# Designing a minibinder against Regulator of G-protein signaling 1

Target, Regulator of G-protein signaling 1 from Elapidae: FGTHCFWYSSYLLEPINYEQREAFREFLKSEFSDENIEFWLACEDYRKTQADCLHSKAEKIYQEFVKLDAKKQVNIDFHVRKSVAKKVQDPTPSSFDEVQRLIYVLMERDSYPRFLKSQHYHNLLNKVQSNCLK

Starting design, a 77-residue minibinder: MVSRELRRRIRRLFDTLDEDDLIEELRFAIRQNRKVVKKIEKIANNGKGHEPALAYYSRQRRELIYMIRELLERLAD

The target site combined helices with loops around F32 and L68–I76. The binder's second helix supplied most contacts, flanked by its first and third. All structures were modeled, so every binding effect here is a prediction rather than a measurement. Each design was compared with the baseline, the best design up to that point.

## Target F78 and the neighboring loops

For L17→M with D21→I, the predicted outcome was a large loss against the starting baseline. Binder L17, in a loop, and D21, on helix 2, had both rested against target F78. The variant could not be placed reliably, so although both new side chains were hydrophobic, their fit against that ring was unknown.

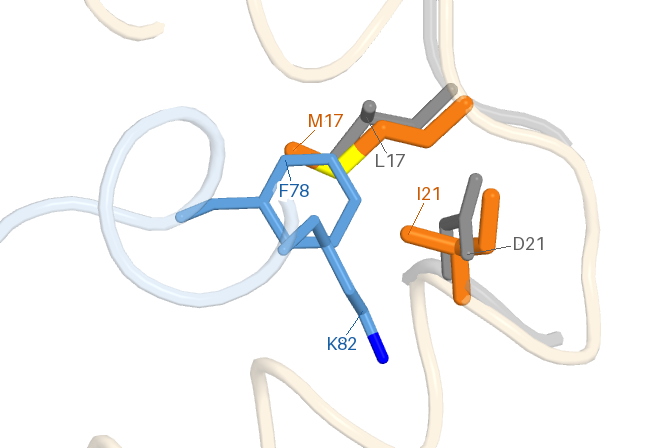
D21→I and L17→M near target F78 and K82, with old side chains gray, new ones orange and target residues blue. Each close-up shows one of several predicted models, with close polar atoms joined by dashes; the text counts only contacts that most of the models share.

The design carrying E25→D and K39→R was predicted to bind far less tightly than the baseline. On helix 2, E25 had touched target F78 and paired with R81, while K39 had engaged target F32 and E35. Both charges were preserved, yet no dependable complex emerged, suggesting that side-chain length or shape mattered.

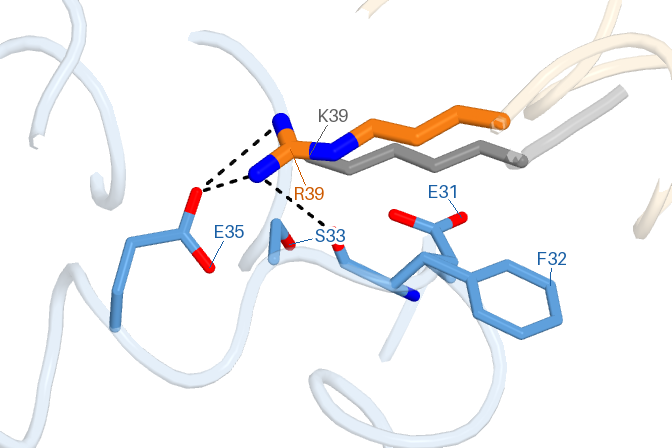
K39→R beside target E31, F32, S33 and E35.

Next came E24→N with F28→K, which sharply diminished modeled binding. These helix 2 mutations removed E24's salt bridge to target K82 and the ring lying against target Q73, N75 and R81. Lysine near R81 might have been repelled, but the binding geometry was unresolved.

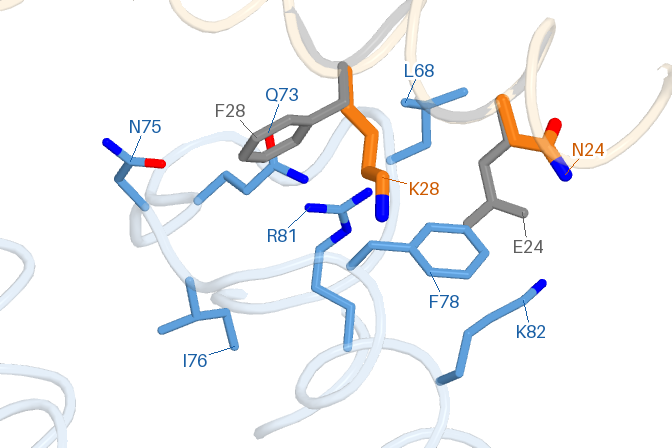
F28→K and E24→N laid onto the earlier design's pose, with target L68, Q73, N75, R81 and K82.

With D21→S and E25→A, predicted binding came out far weaker. Both acids had touched target F78, and E25 had paired with R81. No trustworthy arrangement was found; the smaller, neutral replacements plausibly sacrificed both surface coverage and charge attraction.

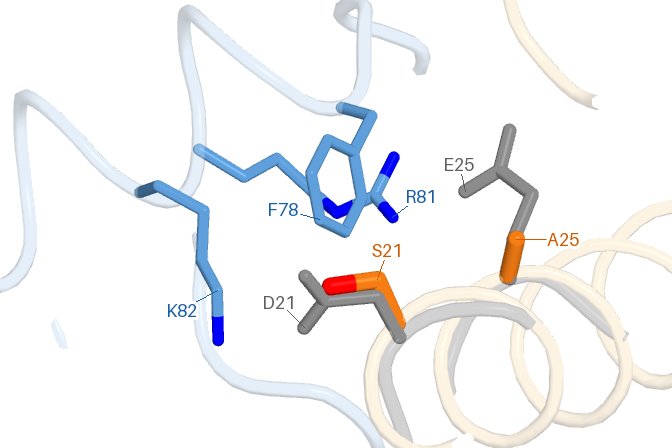
D21→S and E25→A laid onto the earlier design's pose, with target F78, R81 and K82.

The computed outcome for R27→H with K35→R, both on helix 2, was a wash. Histidine retained the contact with target L68. R35 kept the hydrogen bond to target Q73's backbone and added a backbone bond to K71 and a salt bridge to E35. Elsewhere, binder P52 reached target R114 while binder R31 left L68. The added bonds brought no net benefit, and neither mutation was kept.

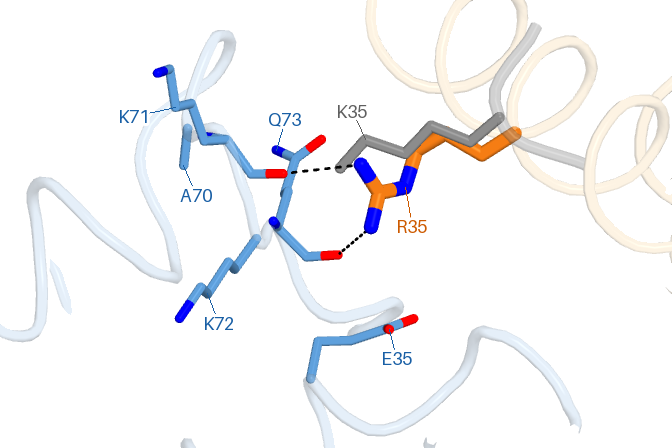
K35→R with target E35, A70, K71, K72 and Q73.

The L17→F, F28→I design was expected to bind far less tightly. It enlarged the loop residue against target F78 and replaced the flat ring against target Q73, N75 and R81 with a branched chain. Its placement was uncertain, and hydrophobicity alone apparently did not suffice.

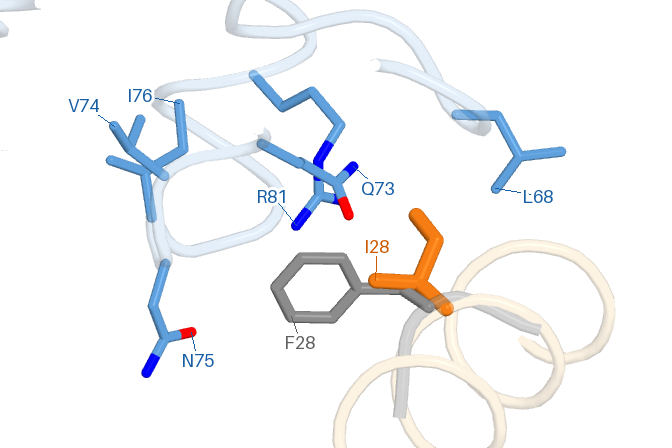
F28→I among target L68, Q73, V74, N75, I76 and R81.

E24→M and A53→M were examined together and diminished predicted binding. Neutral M24 gave up the salt bridge to target K82 and only grazed L68 and F78. On helix 3, M53 touched target E31 as alanine had. The lost charge pair was the likelier explanation, though it was not isolated.

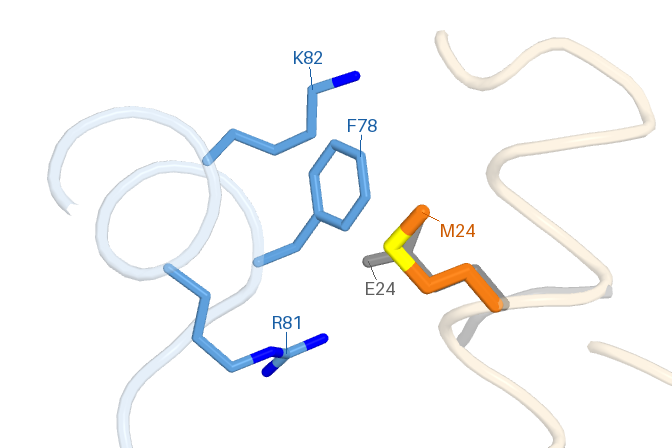
E24→M near target F78, R81 and K82.

With K39→R alone, modeled binding came out stronger, and this design became the baseline. Arginine preserved the contact and backbone hydrogen bond with target F32 and the salt bridge to E35, while also reaching S33, perhaps through its broader tip. Binder L13 and P52 gained contacts with target F78 and R114, respectively. This pointed to E25→D as the liability in the earlier pairing.

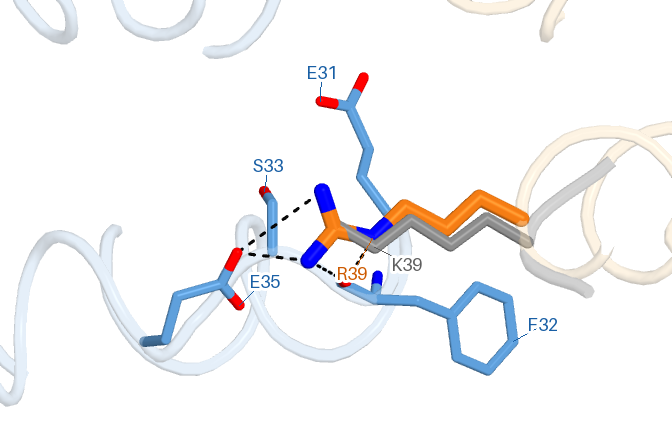
K39→R against target E31, F32, S33 and E35.

## The middle of helix 2 and target Q73–N75

For F28→L with Q60→T, the predicted outcome was a large loss. Binder F28 had spanned target Q73, N75 and R81, whereas Q60, on helix 3, had merely brushed N75. Losing the ring seemed the more consequential change, but there was no reliable complex to inspect.

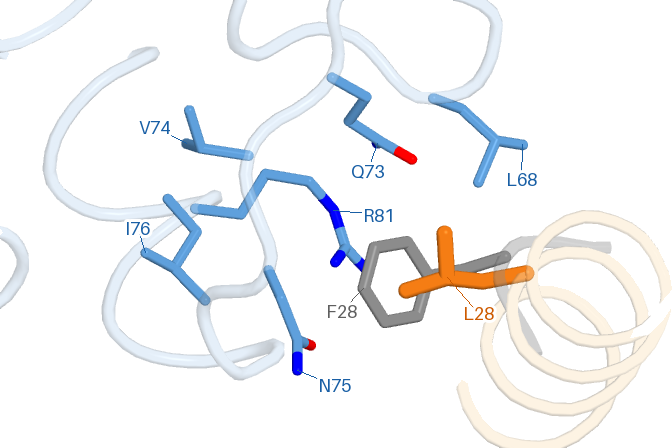
F28→L with target L68, Q73, V74, N75, I76 and R81.

The E25→I, F28→K design was predicted to bind far less tightly. Both original residues had contacted target R81, so the mutations removed an acid and introduced a positive charge beside that arginine. Unfavorable electrostatics were plausible, although the binder's position remained undetermined.

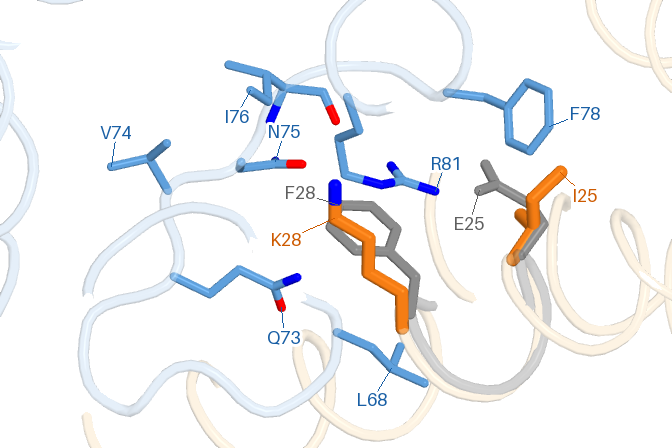
F28→K and E25→I laid onto the earlier design's pose, with target Q73, N75, F78 and R81.

F28→M was examined alone and diminished computed binding. Methionine kept target Q73 and R81 and reached L68, but lost N75. Together with the other replacements here, this suggested that a flat ring covered these amide and arginine groups better than a flexible or branched chain.

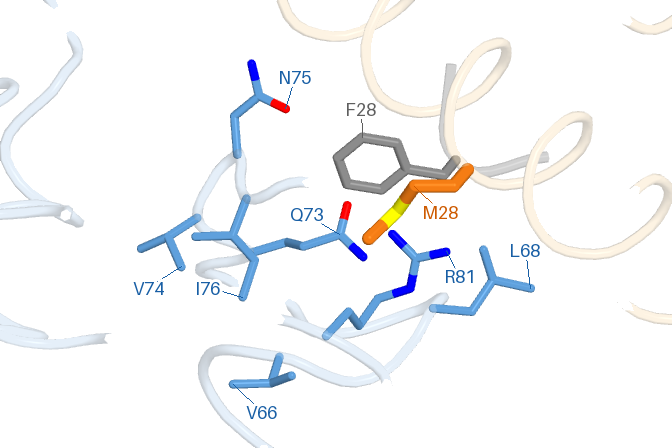
F28→M surrounded by target V66, L68, Q73, N75 and R81.

With Q32→E, on helix 2, predicted binding came out weaker. Glutamate still touched target N75 but lost the hydrogen bond to Q73, probably because it lacked glutamine's donor group. A new salt bridge between binder R27 and target D69 did not compensate.

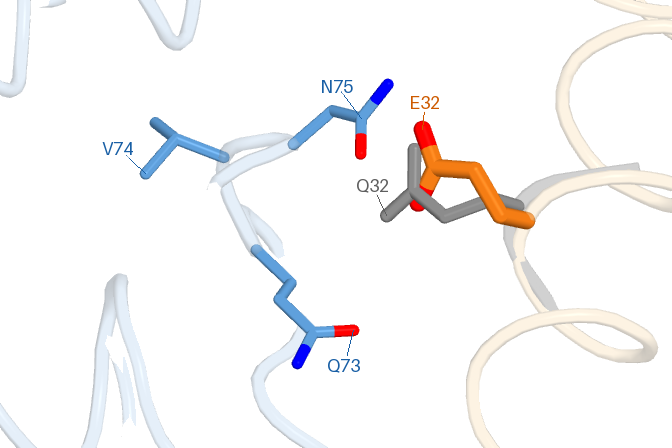
Q32→E beside target Q73, V74 and N75.

## Helix 3 and the target's F32 patch

The modeled outcome for P52→D with Y57→F, both on helix 3, was a gain, and both entered the baseline. D52 retained proline's contact with target R114 and added a salt bridge to K117. F57 exchanged tyrosine's hydrogen bond to the target E31 backbone for close packing with that residue, which binder I43 also reached. An acid suited the basic patch, but the mutations' contributions could not be separated.

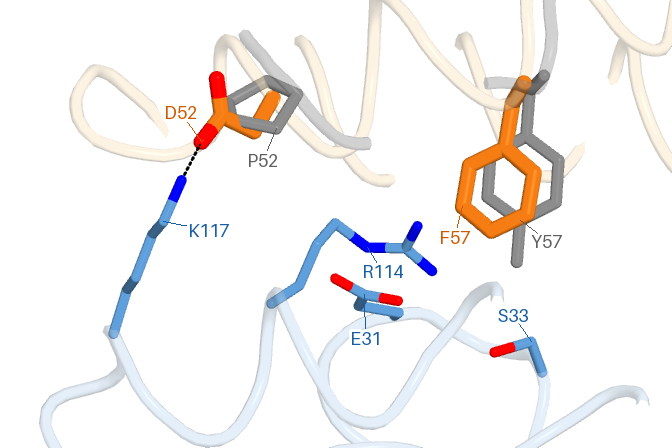
Y57→F and P52→D with target E31, S33, R114 and K117.

The L13→F, R39→N design was expected to bind far less tightly. On helix 1, F13 touched target F78 as well as H79. N39 retained its interactions with target F32 but lost S33 and the E35 salt bridge. The shorter, neutral side chain offered a plausible explanation, though the bulkier F13 could also have contributed.

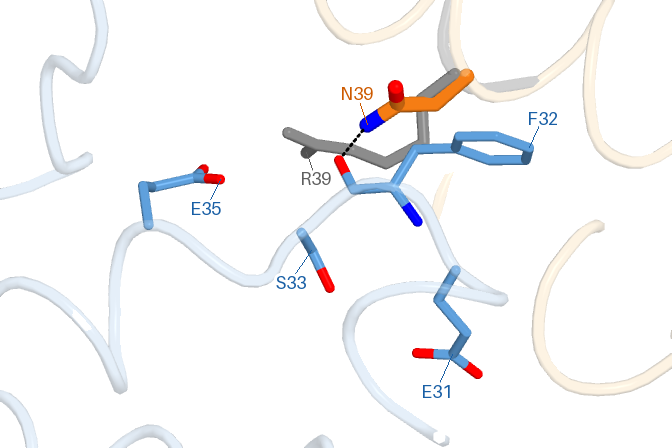
R39→N near target E31, F32, S33 and E35.

The next mutation, Y56→L on helix 3, diminished predicted binding. Tyrosine had lain against target D110 and R114 and hydrogen-bonded to D110. Leucine only skimmed R114, and binder I43 lost target E31. Both the ring's reach and its hydroxyl probably helped here.

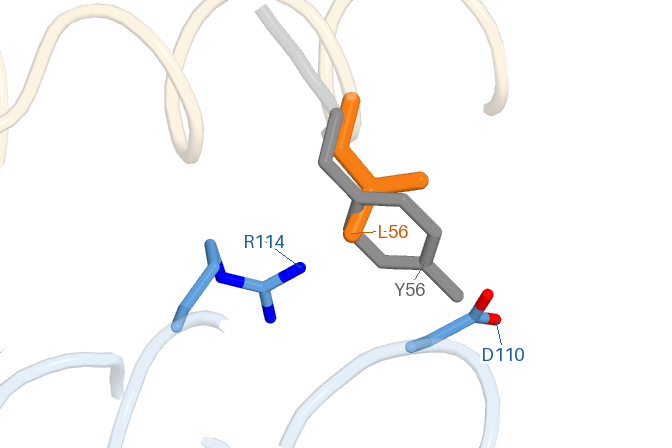
Y56→L beside target D110 and R114.

With Q32→R and R39→K, computed binding came out weaker. R32 kept target N75 but, like glutamate, lost the Q73 hydrogen bond, suggesting that this bond needed glutamine's geometry as well as a donor. K39 gave up target S33. Binder K35 gained a bond to target A70's backbone, while binder R31 lost its hold on D69 and A70, and binder F28 left N75.

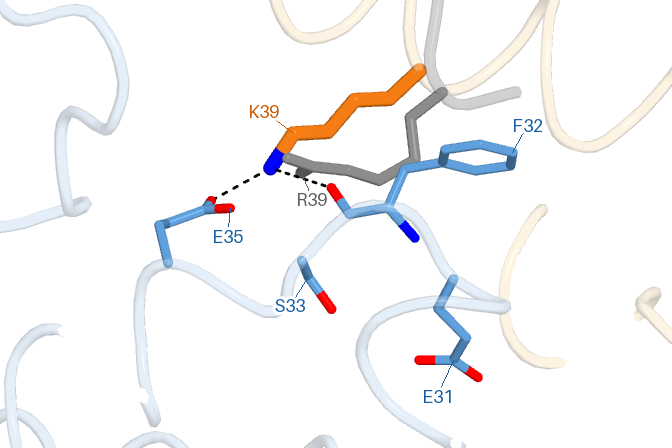
R39→K with target E31, F32, S33 and E35.

## Around target L68 and E31

For E24→D with F57→L, the predicted outcome was a loss. The shorter D24 lost target K82 and only grazed L68, while L57 no longer held target E31. Binder D21 picked up the K82 salt bridge, but binder L13 and F28 lost target H79 and N75, respectively. Both replacements appeared to lack reach.

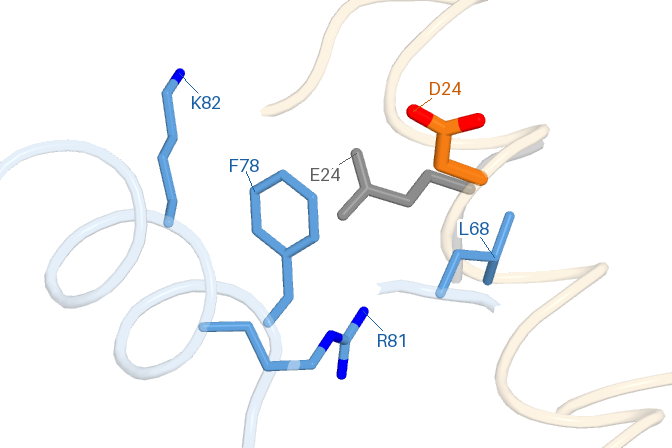
E24→D near target L68, F78, R81 and K82.

The S3→T, R31→Y design was predicted to bind more tightly and became the baseline. Position 3, near the binder's N-terminus, had no lasting target contact either way. On helix 2, Y31 kept backbone hydrogen bonds to target D69 and A70, lost the one to L68, and extended its packing from D69 to A70 and Q73. Binder D21 paired with target K82, E24 reached L68, and Q32 bonded to Q73's backbone. The ring plausibly fitted this loop better, although it was never tested without T3.

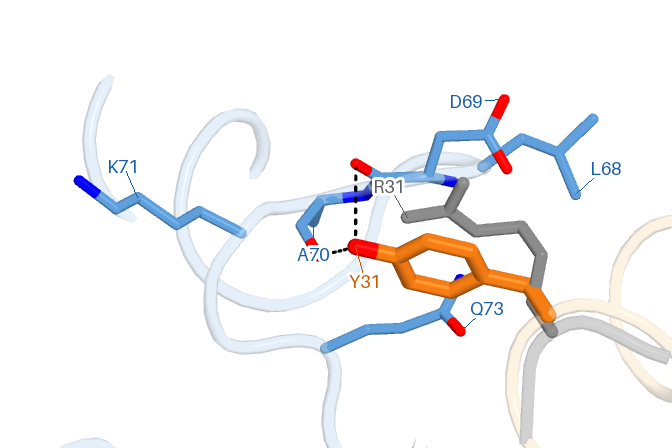
R31→Y against target L68, D69, A70, K71 and Q73.

A53→S, on helix 3, left modeled binding essentially unaffected and was not kept. Alanine had only brushed target E31 and R114. Serine touched and hydrogen-bonded to E31, and binder F57 also met that residue. The cost of stripping water from polar groups may have offset the new bond.

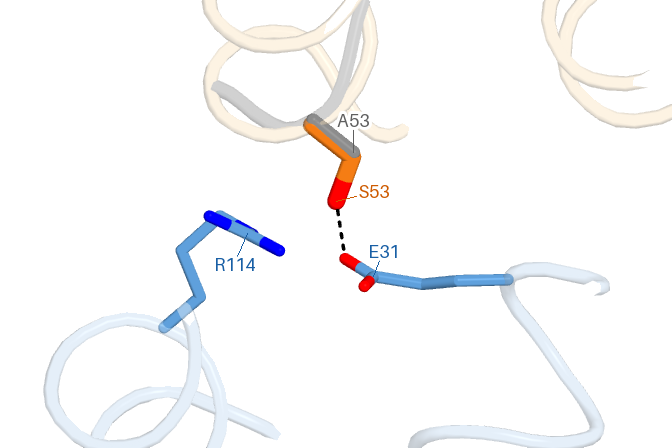
A53→S with target E31 and R114.

## What the target favored

The best design carried S3→T, R31→Y, K39→R, P52→D and Y57→F, and was predicted to bind far better than the start, with a confidently modeled interface.

Final design: MVTRELRRRIRRLFDTLDEDDLIEELRFAIYQNRKVVKRIEKIANNGKGHEDALAYFSRQRRELIYMIRELLERLAD

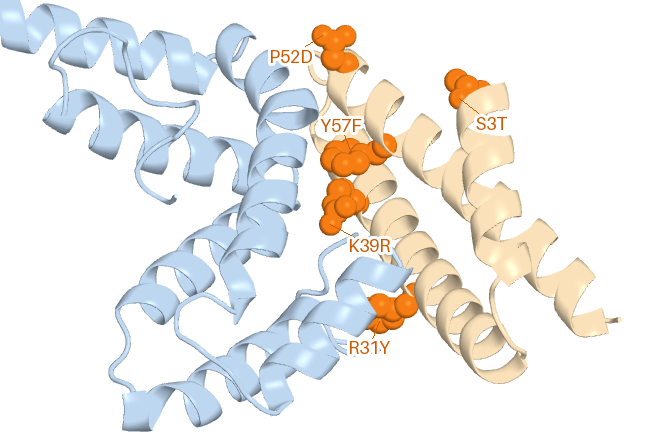
The final complex, with the target pale blue, the binder pale orange and side chains differing from the start as orange spheres.

The predictions favored helix 2 as the main binding surface. Binder E24 and E25 supplied long acidic side chains for target K82 and R81, supported by D21, while binder L13 and L17 covered target F78. Against the target's L68–I76 loop, the preferred combination was phenylalanine at 28, tyrosine at 31 and glutamine at 32. At binder position 39, arginine did better than lysine across target F32, S33 and E35.

On helix 3, the predictions favored Y56 against target D110 and, as a pair with F57, an acidic D52 near target K117. They argued against removing the rings at 28 or 56 and against placing a charge at 32. Designs that shortened or neutralized the helix 2 acids also fared worse, though always alongside another mutation. Extra polar bonds at 35 and 53 came with no predicted gain, so preserving reach, shape and charge pairing appeared more useful than simply adding contacts.